# Nanobody edits against a Hyphomicrobiales DUF3085 domain-containing protein

Target, the DUF3085 domain-containing protein: MTILQRNALEILIPGTTHVLERNGKEAYVYFGQDGTAHMLLDDGEARSGYWRLCDDGYVTDWDTGVTGDWILHHEENGIVYVGRQSGNRLRMIGVLFGNAKDLPRQAA

Starting nanobody, numbered sequentially like the target: QLQLVESGGGLVQAGGSMRLSCAASGSISGYVMGWHRQAPGKQRELVAAIDSVDLRLDDSVKGRFTISRDNTKNTVYLQMNSLKVEDTAVYYCARYAFRSPRPAYWGQGTQVTVSS

This is the structural model for those sequences.
């Protein structure tokens, strides 16, 4: 198991949409190259905010008043988001390149 | 009408610990829940907020306070450790408006007094 560092995160995150899974449901988060972030949760809720990289993870500030503070573990069968403060785990099941022109987008 | 009832407040010496609970009369699933506090003569300020995937702690309480929730009991908790006199305030539980950073429902508050 390896924690993804900034050099890997700089390739994986900006300008991409990550597809996340928990309990059989999918969520989507788009990381805009302009520093904006947009998330569609598995219950249909949408959130907007801003994101930035850290050396070993990323942080989002959401318009709902909570923050995402995540590290990415490269495990045997894929990449898992792990909440730095919460310990919550979300399995990454897909990465879509681009600004999601063919995918659900919750941008303004 | 949703009601929020805080419990667990009281008098505690500096360096001590205290756990607050907030019981909701209805579901908290899908909502941000928060703890805010108001010291005498000051405005109410955020202490902590939590949803299903993320949480936020005010910088003044990081490393000392922990927020958690139990959706099956419709309850949110604030564990306060290493308490300081500056933590003295009325602590309010809130359920935020749907998809909003604004509290919509407030409890009556519970007094926390930290003596030196």
């Amino acid at each position: 198991m390896t924690i993804l560092q900034r050099n890997a995160l700089e390739i994986l995150i900006p300008g991409t949409t990550h597809v996340l899974e928990r309990n059989g449901k999918e969520a989507y988060v788009y990381f805009g190259q302009d520093g904006t972030a947009h998330m569609l949760l598995d219950d249909g809720e949408a959130r907007s905010g801003y994101w930035r990289l850290c050396d070993d993870g990323y942080v989002t500030d959401w318009d709902t008043g909570v923050t995402g503070d995540w590290i990415l573990h490269h495990e045997e069968n894929g990449i898992v988001y792990v909440g730095r403060q919460s310990g919550n785990r979300l399995r990454m099941i897909g990465v879509l390149f681009g600004n999601a022109k063919d995918l659900p987008r919750q941008a303004a | 009408q949703l009601q929020l009832v805080e419990s667990g407040g009281g008098l505690v010496q500096a360096g001590g610990s205290m756990r607050l609970s907030c019981a909701a009369s209805g579901s908290i699933s899908g909502y941000v829940m928060g703890w805010h506090r108001q010291a005498p003569g000051k405005q109410r300020e955020l202490v902590a907020a939590i949803d299903s995937v993320d949480l936020r702690l005010d910088d003044s309480v990081k490393g000392r306070f922990t927020i958690s929730r139990d959706n099956t009991k419709n309850t949110v908790y604030l564990q306060m450790n290493s308490l300081k006199v500056e933590d003295t305030a009325v602590y309010y539980c809130a359920r935020y408006a749907f998809r909003s950073p604004r509290p919509a429902y407030w409890g009556q508050g519970t007094q926390v007094t930290v003596s030196s």

All structures and outcomes are computed rather than measured, reflecting how a predictive model rates each variant's interface.

## 1. L55S and P101S

With L55S in CDR2 and P101S in CDR3, the modelled interface deteriorates relative to the starting nanobody, the initial reference. Binder Leu55 originally rests against target Ser86, while Pro101 grazes target Asp63, Thr64 and Gly65. The candidate cannot be placed reliably, and neither edit can be singled out.

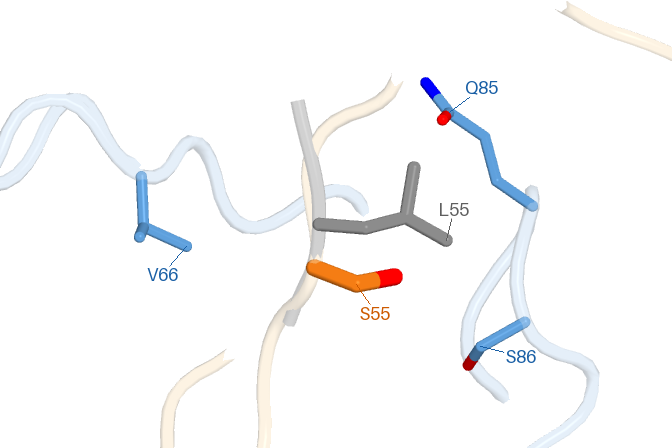
L55S near target Val66, Gln85 and Ser86, with the old side chain gray, the new one orange and target residues blue. The close-ups each come from a single predicted structure, whose polar contacts are dashed; a bond that most other predictions lack is treated as absent in the text.

## 2. L55Y

L55Y alone is expected to give a weaker binder. Tyrosine may be too bulky for leucine's place beside target Ser86, although no dependable pose confirms this.

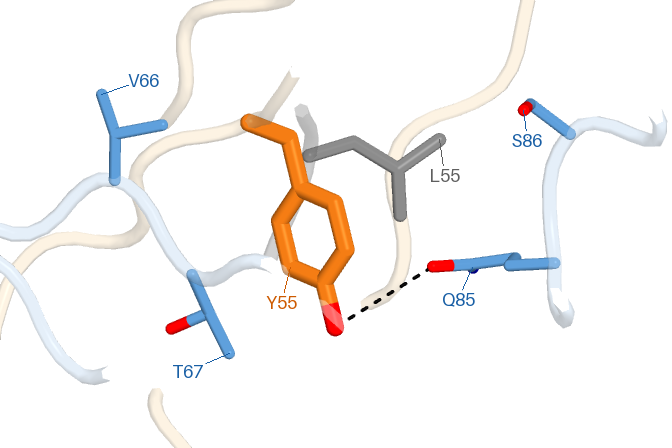
L55Y beside target Thr67, Gln85 and Ser86.

## 3. A49V and D51L

The CDR2 edits A49V and D51L make the modelled interface deteriorate. Binder Ala49 only brushes target Val66, whereas Asp51 forms a salt bridge with target Arg47. Leucine cannot pair with that charge, a plausible cause, though the candidate's placement is uncertain.

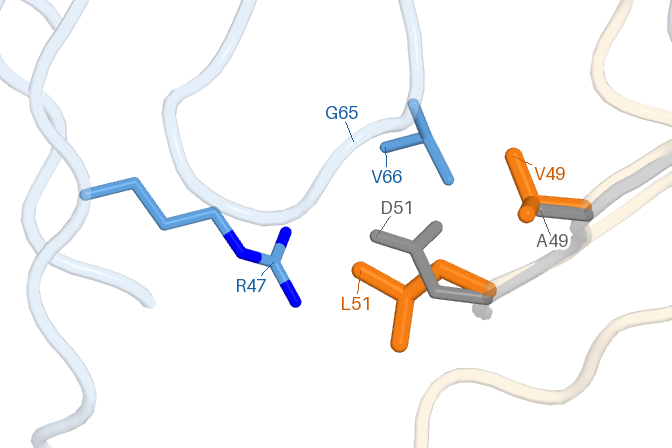
D51L and A49V, overlaid on the reference pose, with target Arg47, Gly65 and Val66.

## 4. V32T

V32T in CDR1 improves the modelled interface greatly, and this candidate becomes the reference. Valine lies against target Thr64 and Val66. Threonine is similar in size but carries a hydroxyl, and it hydrogen-bonds to the Thr64 backbone, suggesting that this loop suits a polar partner. Binder Asp51 also gains a hydrogen bond to target Thr64 and contact with Val66, while binder Val53 reaches target Trp70.

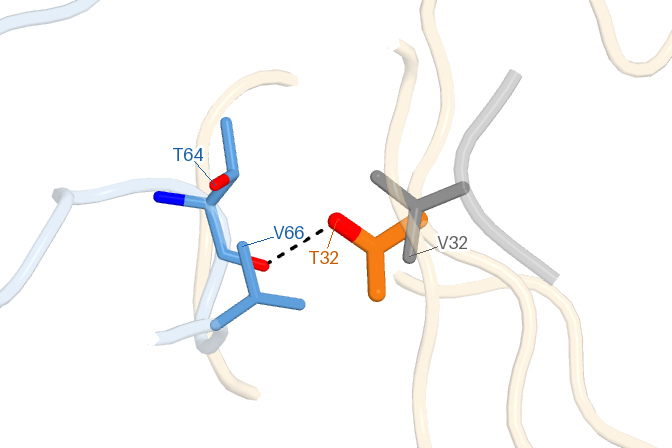
V32T with target Thr64 and Val66.

## 5. R99G

The candidate carrying R99G in CDR3 is expected to be a much weaker binder. In the reference, Arg99 forms a salt bridge with target Asp63 and hydrogen bonds with target Ser48 and the Ala46 backbone. Glycine has no side chain to replace these links, which this reference appears to need, and no reliable pose emerges.

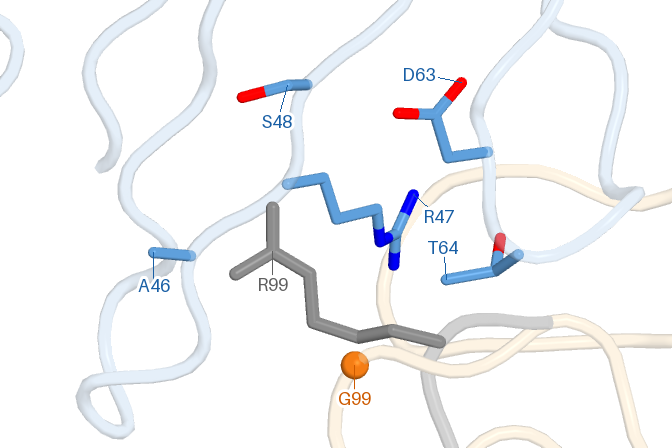
R99G near target Ala46, Ser48 and Asp63.

## 6. V53F, Y96R and R99G

When V53F in CDR2 joins Y96R and R99G in CDR3, the modelled interface deteriorates sharply. Binder Val53 normally contacts target Leu41 and Trp70, and binder Tyr96 skims target Thr64. Losing the binder's Arg99 links may again be responsible, but without a trustworthy pose the other edits cannot be judged.

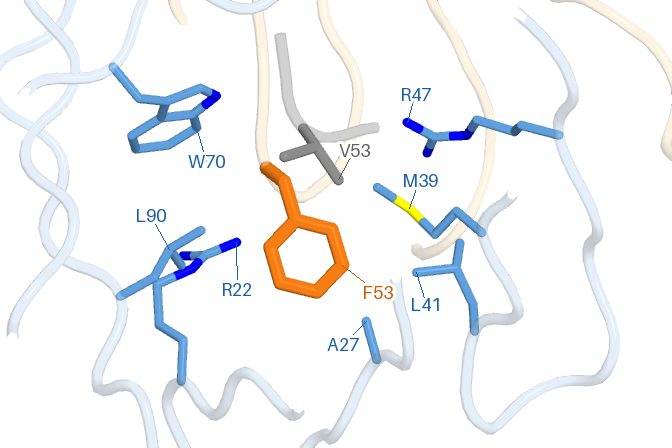
V53F among target Met39, Leu41, Trp70 and Leu90.

## 7. D51W, L55F and R99L

Combining D51W, L55F and R99L is expected to weaken binding considerably. Hydrophobic side chains replace the partners of target Arg47 and Asp63, and the residue beside target Ser86 grows. The candidate has no settled placement; the loss of charge pairing is a reasonable explanation.

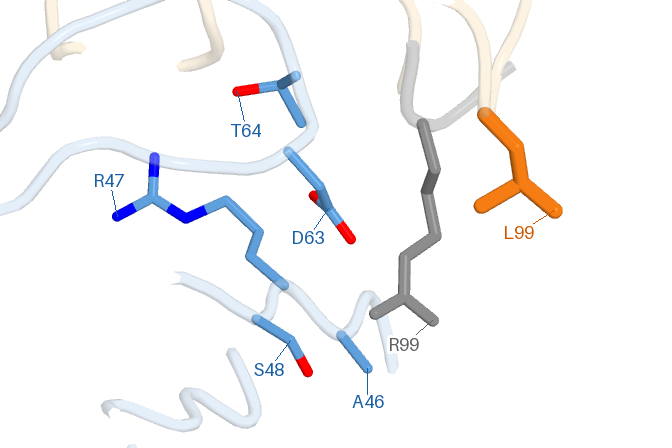
R99L, overlaid on the reference pose, with target Ala46, Ser48 and Asp63.

## 8. L55F, R99L and P101R

The modelled interface deteriorates with L55F, R99L and P101R. Binder Phe55 touches target Gln85 and Ser86, Leu99 meets target Arg47 and Gln106, and Arg101 makes a backbone-to-backbone hydrogen bond with target Asp63. These gains apparently do not offset losing the binder's Arg99 salt bridge and the hydrogen bonds from Thr32 and Asp51 to target Thr64.

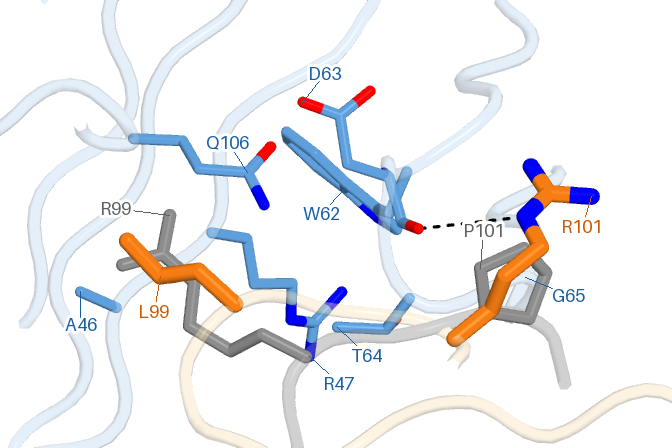
R99L and P101R with target Arg47, Asp63, Thr64 and Gln106.

## 9. V53F and F98P

V53F with the CDR3 edit F98P is expected to make a stronger binder, and both edits enter the reference. Phe53 keeps valine's contacts with target Leu41 and Trp70 and extends to target Leu20, Arg22, Ala27, Met39 and Leu90. Its ring probably fills this largely hydrophobic strand surface better, although binder Ser52 and Arg99 lose hydrogen bonds to target Glu45 and Ala46, respectively. Binder position 98 makes no lasting contact before or after, but proline could shape the loop, so the gain belongs to the pair.

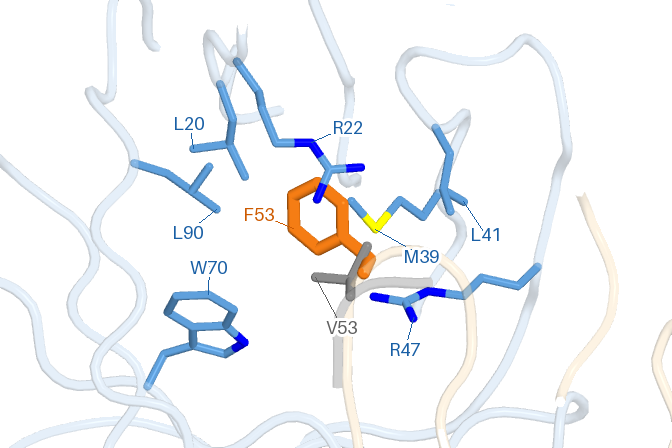
V53F with target Leu20, Met39, Leu41, Trp70 and Leu90.

## 10. F53W and D54I

Under the CDR2 edits F53W and D54I, the modelled interface deteriorates markedly. Binder Asp54 forms a salt bridge with target Arg47 and hydrogen bonds with target Trp62 and Trp70, which an isoleucine side chain cannot reproduce. Tryptophan may also crowd the space that Phe53 fills. The predicted pose is too uncertain to distinguish these explanations.

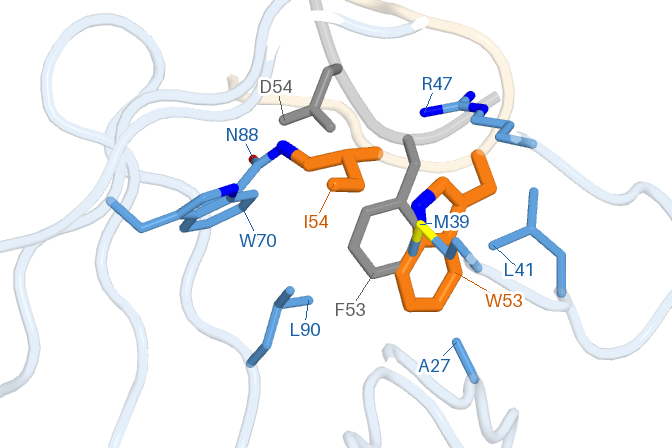
F53W and D54I near target Leu41, Arg47 and Trp70.

## 11. F53Y

F53Y leaves the modelled interface essentially unchanged, so the reference keeps Phe53. Tyrosine retains much of the ring's packing and hydrogen-bonds to target Asp42, but loses contact with target Leu20 and Trp70. Binder Leu55 adds a backbone hydrogen bond with target Thr67. Gains and losses seem to balance.

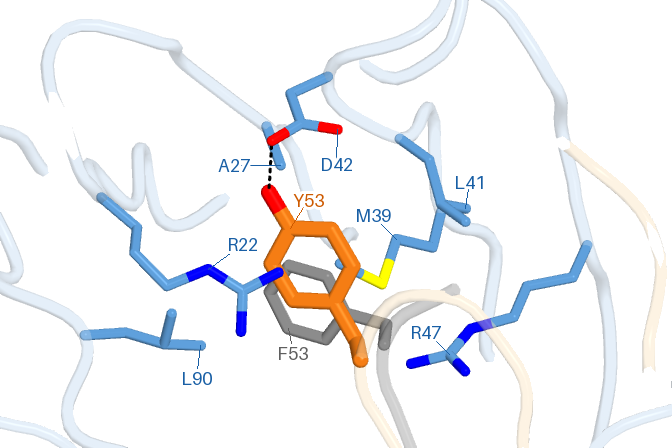
F53Y beside target Met39, Leu41 and Asp42.

## 12. I50V, Y96R and R99G

With I50V in CDR2 alongside Y96R and R99G, the modelled interface improves, and all three edits are carried forward. Binder Arg96 hydrogen-bonds to the backbone of target Thr64, while binder Thr32 switches from that backbone to target Glu45. The binder's Gly30 backbone gains a bond to target Asp43. Gly99 gives up arginine's polar links, and Val50, like isoleucine, only grazes target Val66.

This candidate differs from candidate 6 solely by I50V and F98P. Residues with little direct contact therefore seem to determine whether the shared edits are tolerated, perhaps through loop conformation.

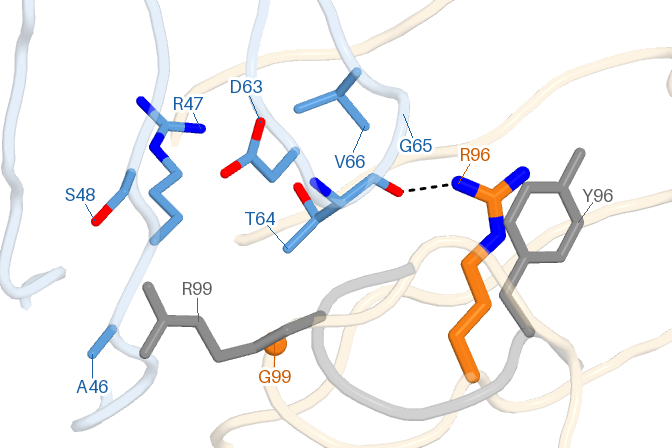
R99G and Y96R with target Ala46, Asp63 and Thr64.

## 13. D54N

The single edit D54N is expected to yield a far weaker binder. Asparagine keeps the hydrogen bond to target Trp70 but loses the one to Trp62 and the salt bridge with target Arg47. Binder Thr32 also loses its bonds to target Glu45. Because aspartate and asparagine are nearly the same shape, the negative charge is probably what matters.

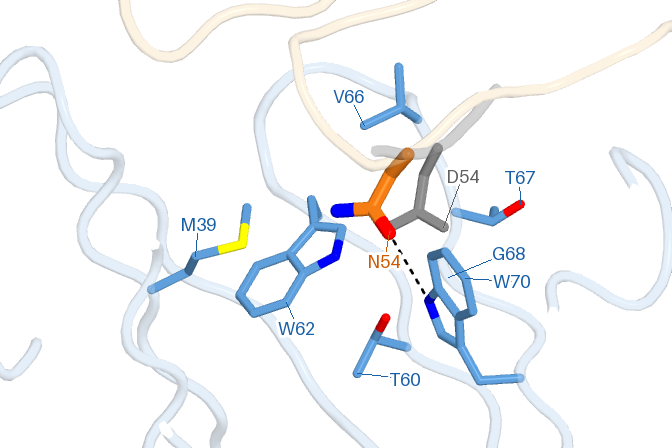
D54N near target Trp62, Val66 and Trp70.

## 14. T32V, V50I and F53V

Restoring starting residues through T32V, V50I and F53V makes the modelled interface deteriorate severely. Binder Val32 touches target Thr64 but lacks the hydrogen bonds to target Glu45. Val53 keeps the backbone bond to target Asn88, yet its packing shrinks to target Leu41. Binder position 50 stays peripheral, so the other reversions are likelier causes, though none is isolated.

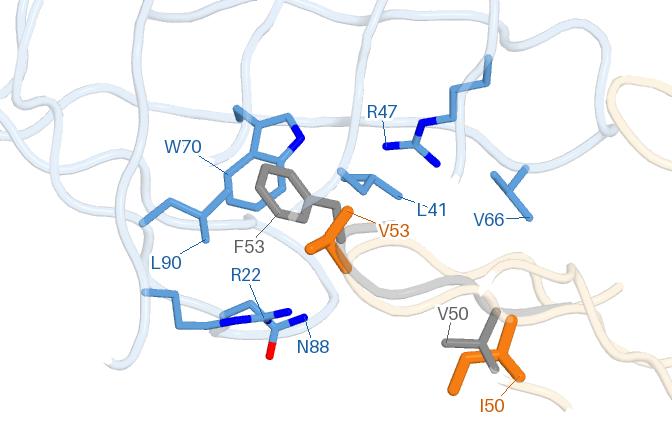
F53V and V50I with target Leu41, Val66, Trp70 and Asn88.

## 15. T32V, S52D and F53V

A much weaker binder is expected from T32V, S52D and F53V. Besides repeating two reversions, this candidate replaces CDR2 Ser52, which hydrogen-bonds to target Arg22 and Asp42. Aspartate could be repelled by Asp42, but there is no credible pose in which to check this.

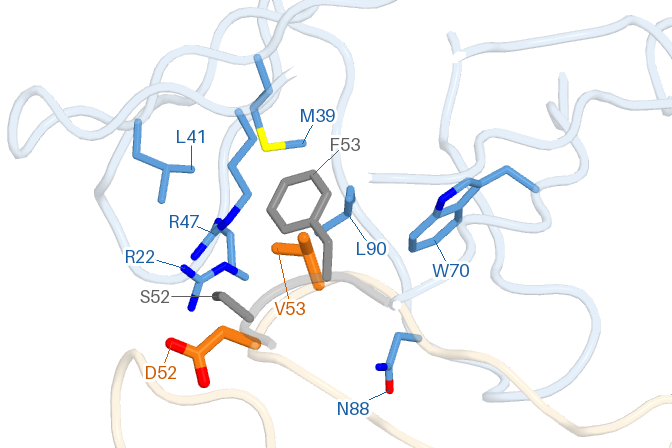
F53V and S52D near target Arg22, Leu41 and Trp70.

## 16. D51K

After D51K, the modelled interface deteriorates steeply. Binder Asp51 pairs with target Arg47 but also lies near the like-charged target Glu45. Lysine could relieve that repulsion, yet would face the positive Arg47. The candidate cannot be positioned reliably, but together with the leucine and tryptophan candidates it suggests that the salt bridge matters more.

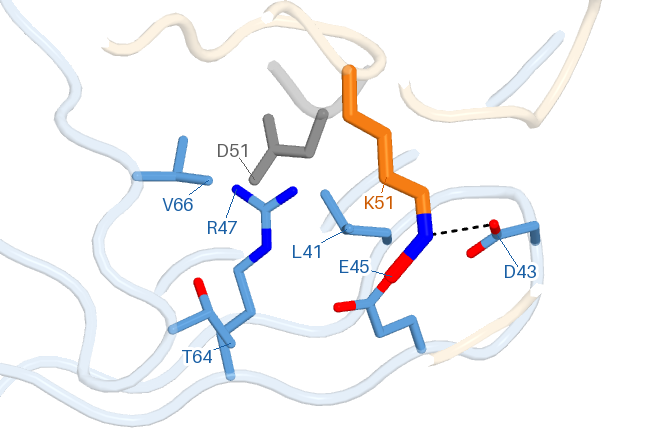
D51K with target Asp43, Glu45 and Arg47.

## The resulting design and what the predictions favor

Candidate 12 is the best overall and is expected to be a much stronger binder than the starting nanobody. It carries V32T, I50V, V53F, Y96R, F98P and R99G, and its interface is predicted with confidence.

Final sequence: QLQLVESGGGLVQAGGSMRLSCAASGSISGYTMGWHRQAPGKQRELVAAVDSFDLRLDDSVKGRFTISRDNTKNTVYLQMNSLKVEDTAVYYCARRAPGSPRPAYWGQGTQVTVSS

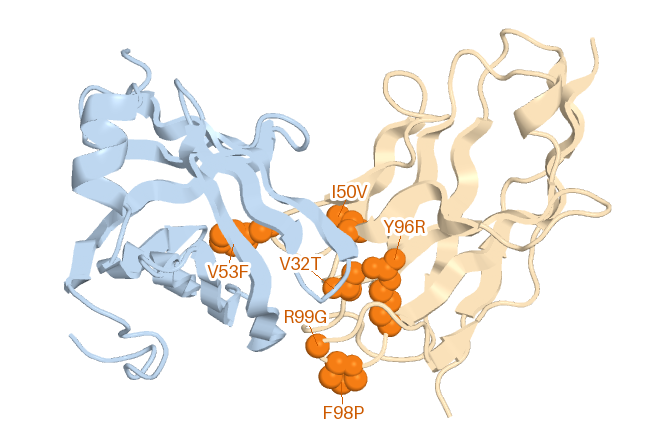
The final complex, with the target pale blue, the binder pale orange and side chains that differ from the start as orange spheres.

The predictions favor an interface centered on CDR2. Binder position 53 suits phenylalanine or tyrosine, whose ring covers the hydrophobic patch around target Met39, Leu41 and Leu90. Aspartates at binder positions 51 and 54 pair with target Arg47, and the latter also accepts hydrogen bonds from target Trp62 and Trp70.

Small hydroxyl side chains support this core, with binder Thr32 bonding to target Glu45 and binder Ser52 to target Arg22 and Asp42. In CDR3, Arg96 reaches the target Thr64 backbone, although its pairing with binder Gly99 is favored only in the candidate that also has Val50 and Pro98.

The predictions argue against neutralizing or reversing either aspartate's charge, returning to valine at binder positions 32 and 53, or replacing Leu55 with tyrosine. They also disfavor removing the binder's Arg99 without supporting edits.